Biochemist: The target is the HotDog-fold thioesterase domain of acyl-coenzyme A thioesterase 13 from Asteroideae: MTTTVVSKELLPETAANVTRFITHCGGGPEVSEKYEGEGFSSDLIRSVLKVQHIHRGRVTCILTVKPYVCNAYNTFHGGAVGSIAEMVAIACARTVVKTDKELFLGELSISYLAAAVSQAEVIVDASIVRSGRNLTVVAIEFKLKDSERLNYLCRATFYNMPVASL

The starting binder is a nanobody: EVQLVESGGGLVQPGGSLTLSCAASGFTLSIYHAAWYRQAPGKKRELVAGISIADFKNYADSVKGRFTISRDNAKNSVYLQMNSLRAEDTAVYYCAAGEEFDYDDEDEVDYWGQGTLVTVSS

Where do they meet?

Structural biologist: Numbering each chain sequentially, CDR2 and CDR3 engage the target's strand and loop from Ser127 to Arg133, and all three CDRs reach its Arg56. Every structure and binding outcome here is computed, not measured.

Biochemist: Is the interaction likely to be reinforced by changing binder serine 52 to arginine?

Structural biologist: No, likely badly undermined. In CDR2, Ser52 hydrogen-bonds to the backbone of target Ile128. Arginine, perhaps too bulky, leaves no reliable binding pose. The starting design remains the template, our best so far.

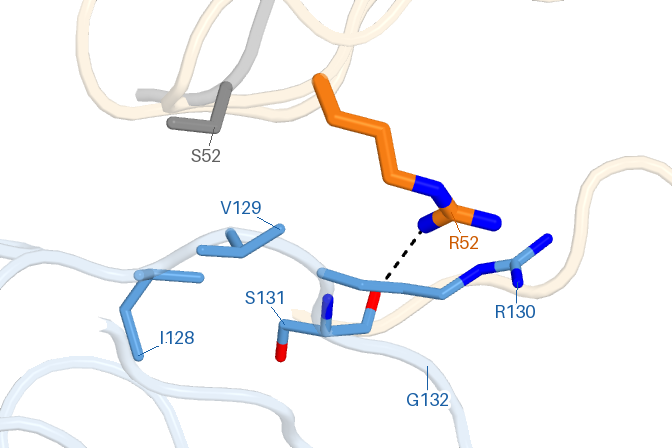
Serine 52 to arginine near target Ile128 and Val129, with the old side chain gray, the new orange and target residues blue. Only one of the repeated predictions is pictured each time, with dashes for its possible hydrogen bonds; some don't hold up in repeat predictions, and the text doesn't count them.

Biochemist: What does glutamate 100 to glutamine do to the strength of the complex?

Structural biologist: Nothing notable is predicted. Either CDR3 residue only grazes the target around Val96 and Gly132. Binder Glu99 loses its salt bridge to target Arg56, apparently at little cost.

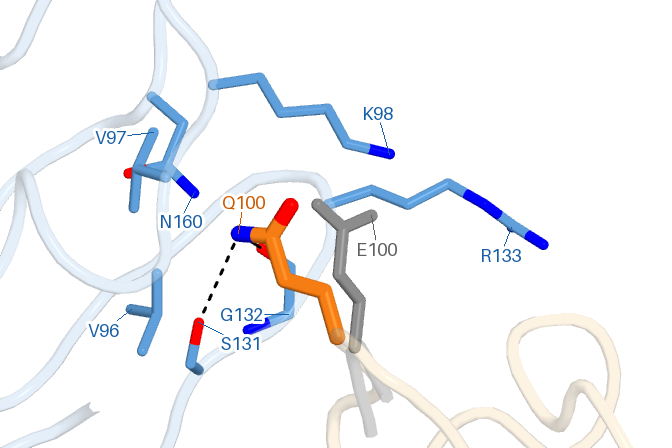
Glutamate 100 to glutamine near target Val96 and Gly132.

Biochemist: Is a variant combining alanine 54 to serine with phenylalanine 101 to asparagine expected to bind less well than the template?

Structural biologist: Yes, it is predicted to bind much less well. Binder Ala54 rests against target Gly57 and Ser127, while Phe101 in CDR3 pairs backbones with target Ser131. The variant cannot be placed confidently, and either change could be responsible.

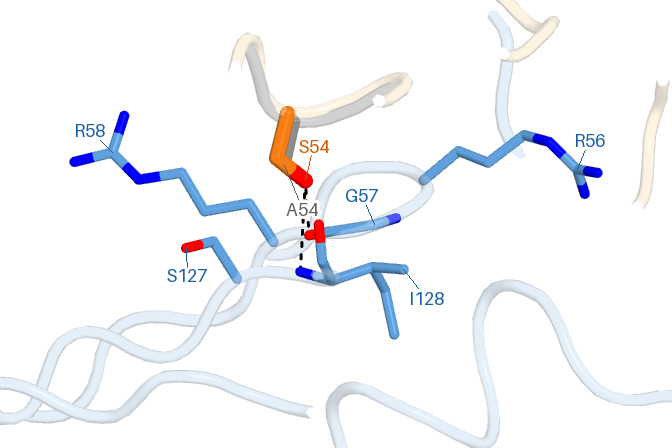
Alanine 54 to serine near target Gly57 and Ser127.

Biochemist: In which direction does aspartate 102 to glutamine push binding?

Structural biologist: Sharply downward, in the prediction. Asp102 in CDR3 forms a salt bridge with target Arg130. Neutral glutamine yields no dependable pose, suggesting that bridge matters.

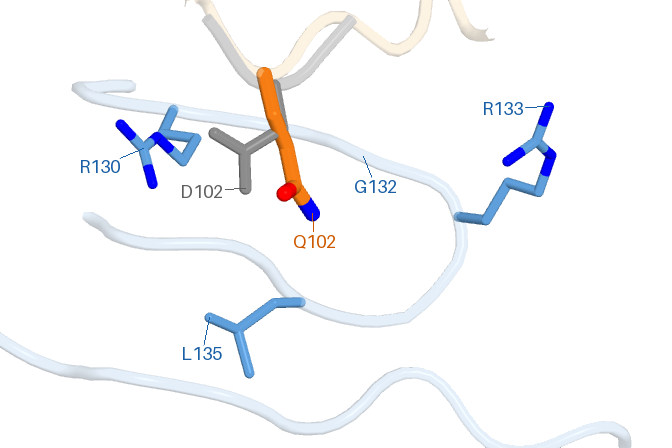
Aspartate 102 to glutamine near target Arg130.

Biochemist: Is valine 109 to alanine likely to reinforce the interaction?

Structural biologist: Yes, likely reinforced, and this becomes the template. Neither CDR3 residue steadily touches the target, but binder His33 and Tyr103 gain hydrogen bonds to the backbones of target Ser131 and Val129, respectively, and binder Ser52 settles against that valine. The smaller side chain may let the loop seat differently.

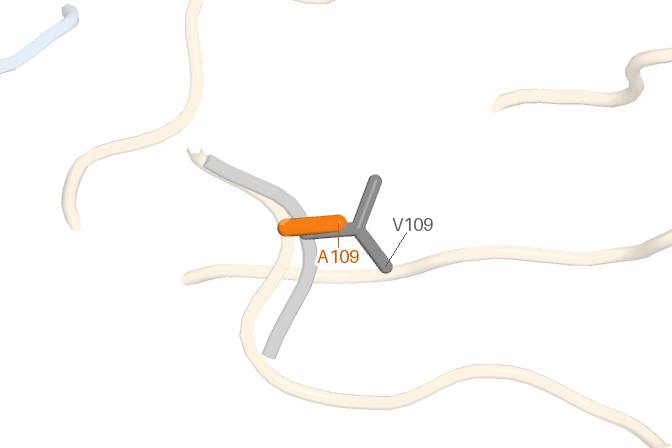
Valine 109 to alanine, with no target residue close enough to draw.

Biochemist: What do histidine 33 to asparagine and phenylalanine 56 to tyrosine do to the complex?

Structural biologist: They are predicted to strengthen it, and both join the template. In CDR1, Asn33 keeps the bond to target Ser131's backbone and adds another to that serine. In CDR2, Tyr56 still lies against target Val129 and Ala139, and now hydrogen-bonds to target Arg155, presumably through its hydroxyl. Neither change can be credited alone.

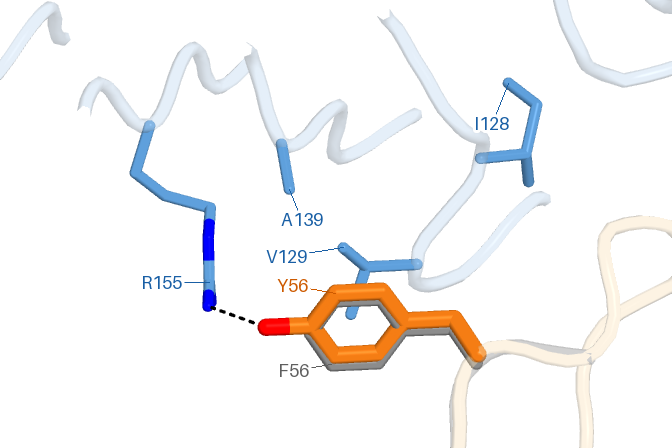
Phenylalanine 56 to tyrosine near target Val129, Ala139 and Arg155.

Biochemist: On this template, is the glutamate 100 to glutamine variant expected to bind less well?

Structural biologist: No, comparable binding is expected. Both residues lean on target Arg133. Glutamine adds a hydrogen bond to target Val96's backbone without evident benefit, so glutamate stays.

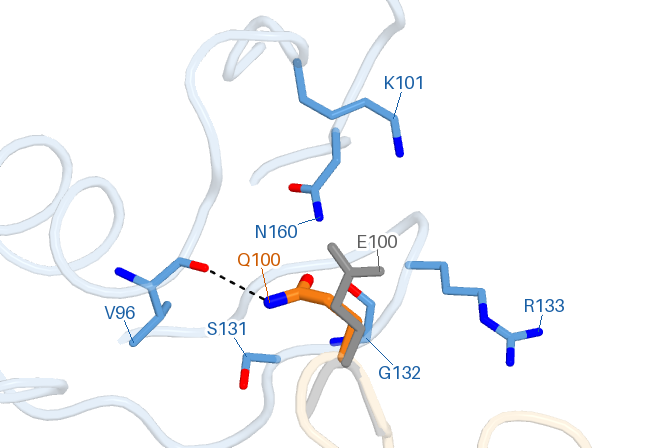
Glutamate 100 to glutamine near target Val96 and Arg133.

Biochemist: Which way does serine 52 to asparagine push binding?

Structural biologist: Steeply downward, as modelled. Asparagine hydrogen-bonds to the backbones of target Ile128 and Val129 but loses serine's packing against them. Binder Ile53 also pulls away from target Val96 and Ile128, and binder Ala54 from target Ser127. As with arginine, there seems too little room.

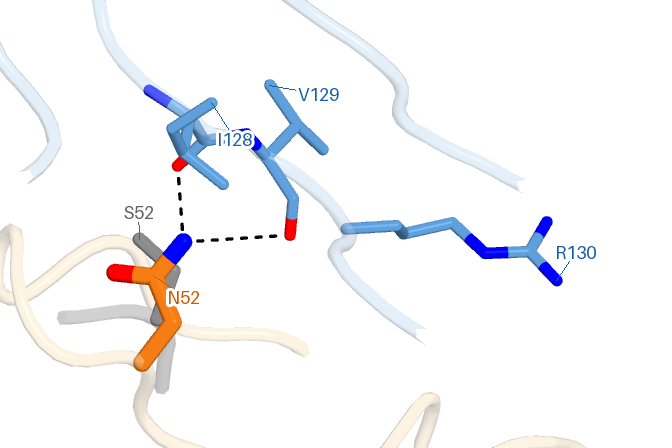
Serine 52 to asparagine near target Ile128 and Val129.

Biochemist: Are tyrosine 56 to glutamine and tyrosine 103 to tryptophan likely to reinforce the interaction?

Structural biologist: No, it is likely left as is, and the template stands. Binder Gln56 trades target Ala139 and Arg155 for packing against Ile128 and a hydrogen bond to Ser127. Either ring at binder position 103 lies against target Arg130. Gains and losses may cancel.

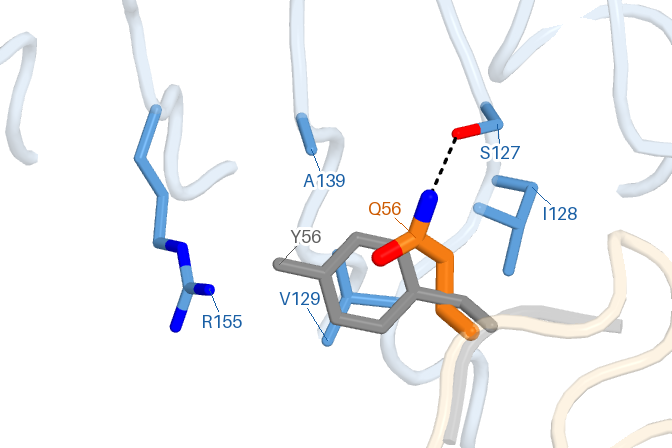
Tyrosine 56 to glutamine near target Ser127, Val129 and Arg155.

Biochemist: What does phenylalanine 101 to glutamine do to the complex?

Structural biologist: It is predicted to weaken it greatly, leaving no trustworthy pose. Glutamine could in principle make the same backbone bond to target Ser131, so the contacts don't explain this. The ring may help shape CDR3.

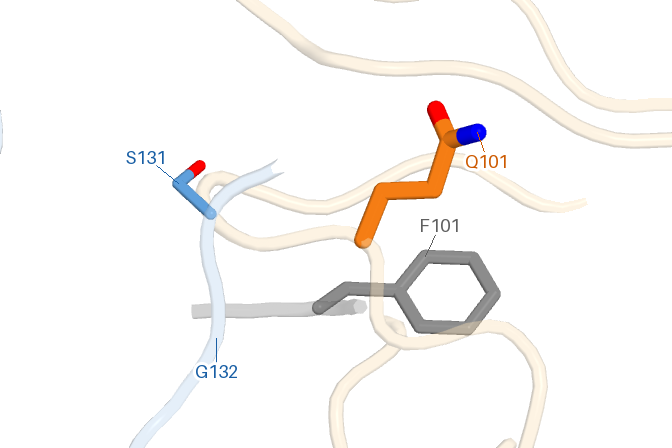
Phenylalanine 101 to glutamine near target Ser131 and Gly132.

Biochemist: Is a variant pairing aspartate 102 to histidine with aspartate 104 to glutamate expected to bind less well than the template?

Structural biologist: Yes, it is expected to bind far less well. Both aspartates form salt bridges with target Arg130, and the variant finds no convincing placement. Losing the charge at 102 might suffice, though the longer acid at 104 could contribute.

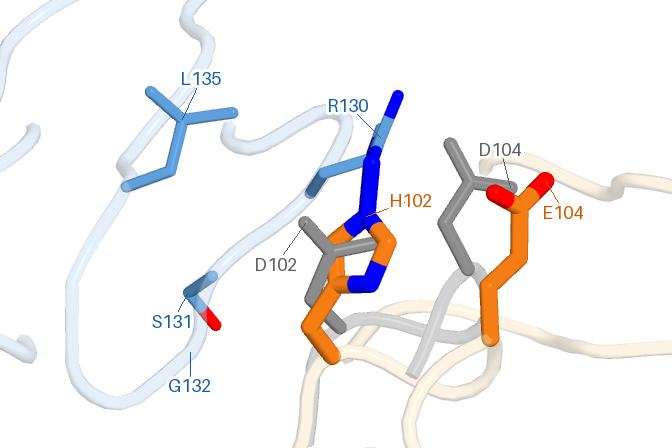
Aspartate 102 to histidine and aspartate 104 to glutamate near target Arg130.

Biochemist: In which direction do isoleucine 53 to valine and glutamate 100 to histidine push binding?

Structural biologist: Nowhere; predicted binding stays put, as does the template. In CDR2, valine keeps contact with target Arg56 and Ile128 but loses Val96. Histidine rests on target Arg133 as glutamate does.

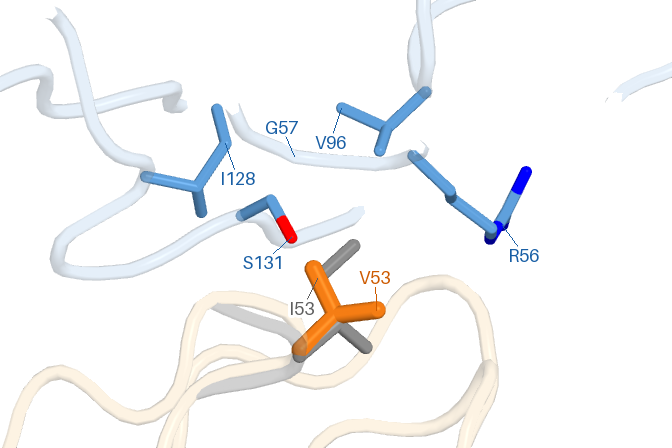
Isoleucine 53 to valine near target Arg56, Val96 and Ile128.

Biochemist: Is the interaction likely to be reinforced by alanine 54 to aspartate with aspartate 104 to glutamine?

Structural biologist: No, likely severely undermined, with no reliable pose. One change puts a charge where a methyl group meets target Gly57 and Ser127; the other removes a charge paired with target Arg130. Either could do the damage.

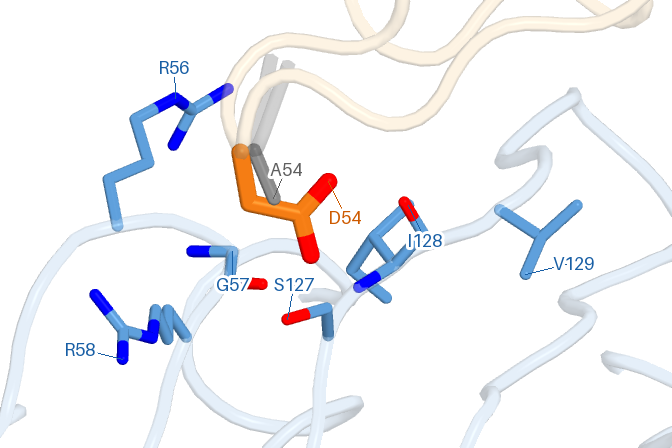
Alanine 54 to aspartate, laid onto the template's pose, near target Gly57 and Ser127.

Biochemist: What does aspartate 107 to glutamine do to the strength of the complex?

Structural biologist: Nothing notable is expected. Either CDR3 residue merely brushes target Arg133, so this charge seems dispensable. The template is unchanged.

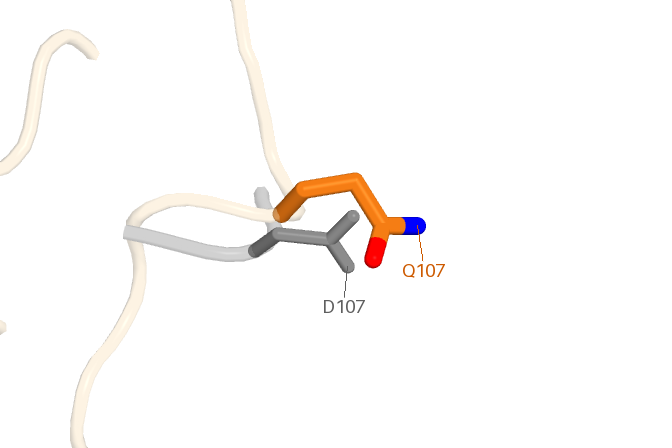
Aspartate 107 to glutamine, with no target residue close enough to draw.

Biochemist: Is the variant with isoleucine 53 to valine alone expected to bind less well?

Structural biologist: No, it is predicted to bind better, and valine enters the template. It again keeps target Arg56 and Ile128 and gives up Val96, which doesn't explain the gain. Histidine at binder position 100 may mask the benefit in the paired variant.

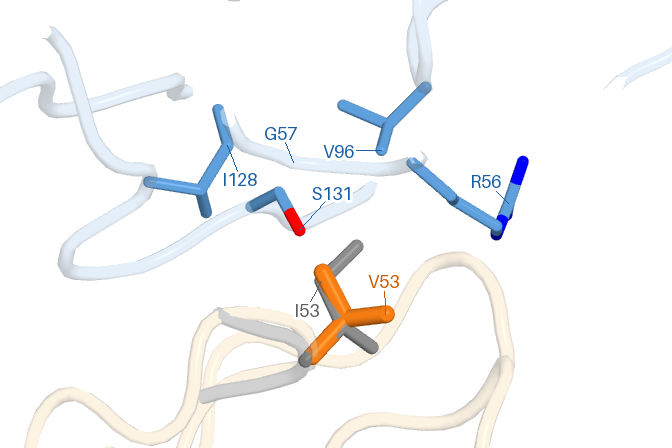
Isoleucine 53 to valine near target Arg56, Val96 and Ile128.

Biochemist: Which way does aspartate 102 to glutamate push binding?

Structural biologist: Far downward, by prediction. Glutamate touches target Arg130 and Leu135, but the salt bridge disappears, and new contacts elsewhere in CDR3 don't compensate. The extra methylene probably misplaces the carboxylate.

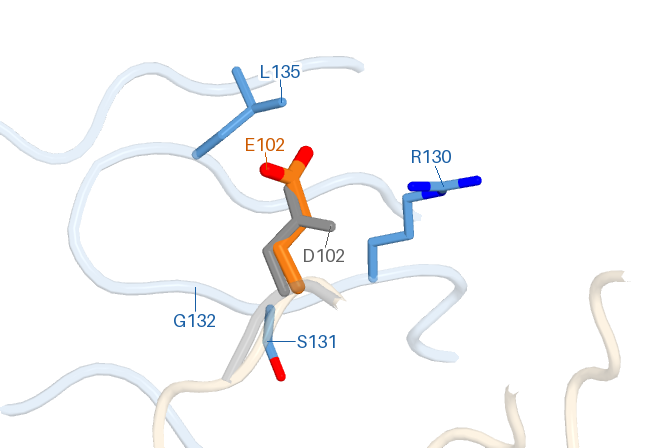
Aspartate 102 to glutamate near target Arg130 and Leu135.

Biochemist: Is glutamate 108 to aspartate likely to reinforce the interaction?

Structural biologist: No, likely undermined. Glu108 in CDR3 lies against target Gly132 and Arg133 and hydrogen-bonds to the latter's backbone. Aspartate exchanges all that for a salt bridge with the same arginine, suggesting reach matters more here.

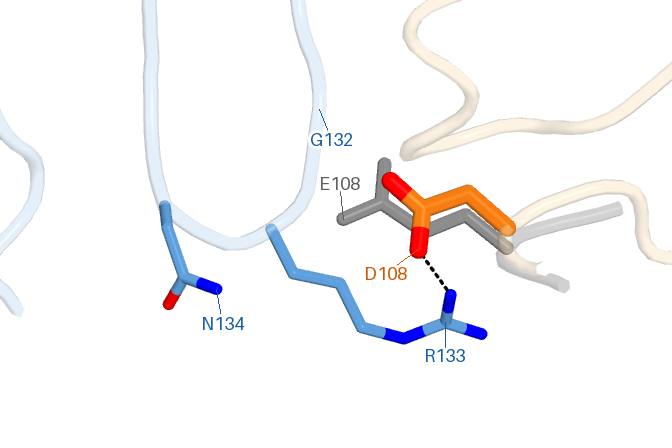
Glutamate 108 to aspartate near target Gly132 and Arg133.

Biochemist: Which design comes out best overall?

Structural biologist: The one carrying Asn33, Val53, Tyr56 and Ala109: EVQLVESGGGLVQPGGSLTLSCAASGFTLSIYNAAWYRQAPGKKRELVAGISVADYKNYADSVKGRFTISRDNAKNSVYLQMNSLRAEDTAVYYCAAGEEFDYDDEDEADYWGQGTLVTVSS

It is predicted to bind far better than the start, with moderate confidence in the modelled interface.

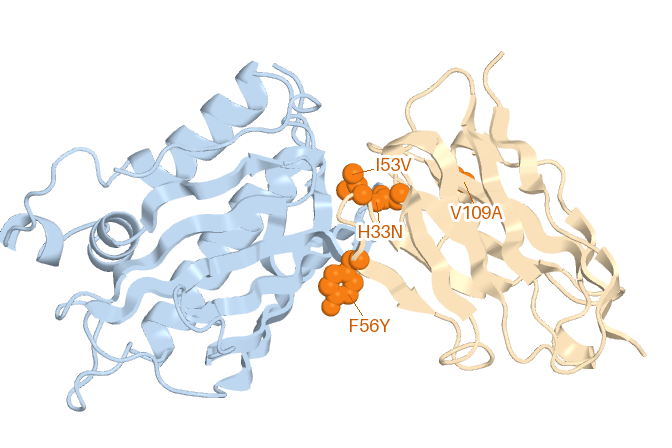
The final complex, with the target pale blue, the binder pale orange and side chains that differ from the start as orange spheres.

Biochemist: So what does this target want from a binder?

Structural biologist: The predictions favor hydrogen bonds along the target's backbone from Ile128 to Ser131, supplied by binder Ser52, Tyr103, Phe101 and Asn33. They also favor short acids at binder positions 102 and 104 around target Arg130, with the clearest evidence for Asp102, and the longer glutamate at 108 to reach the adjoining loop.

In the modelled binder, CDR2 does best with compact residues at 52 to 54, Tyr56 and Asn33 help when introduced together, and Ala109 seems to help indirectly. Positions 100 and 107 are comparatively tolerant. The predictions argue against enlarging Ser52, swapping Phe101 for a polar amide, or treating aspartate and glutamate as interchangeable.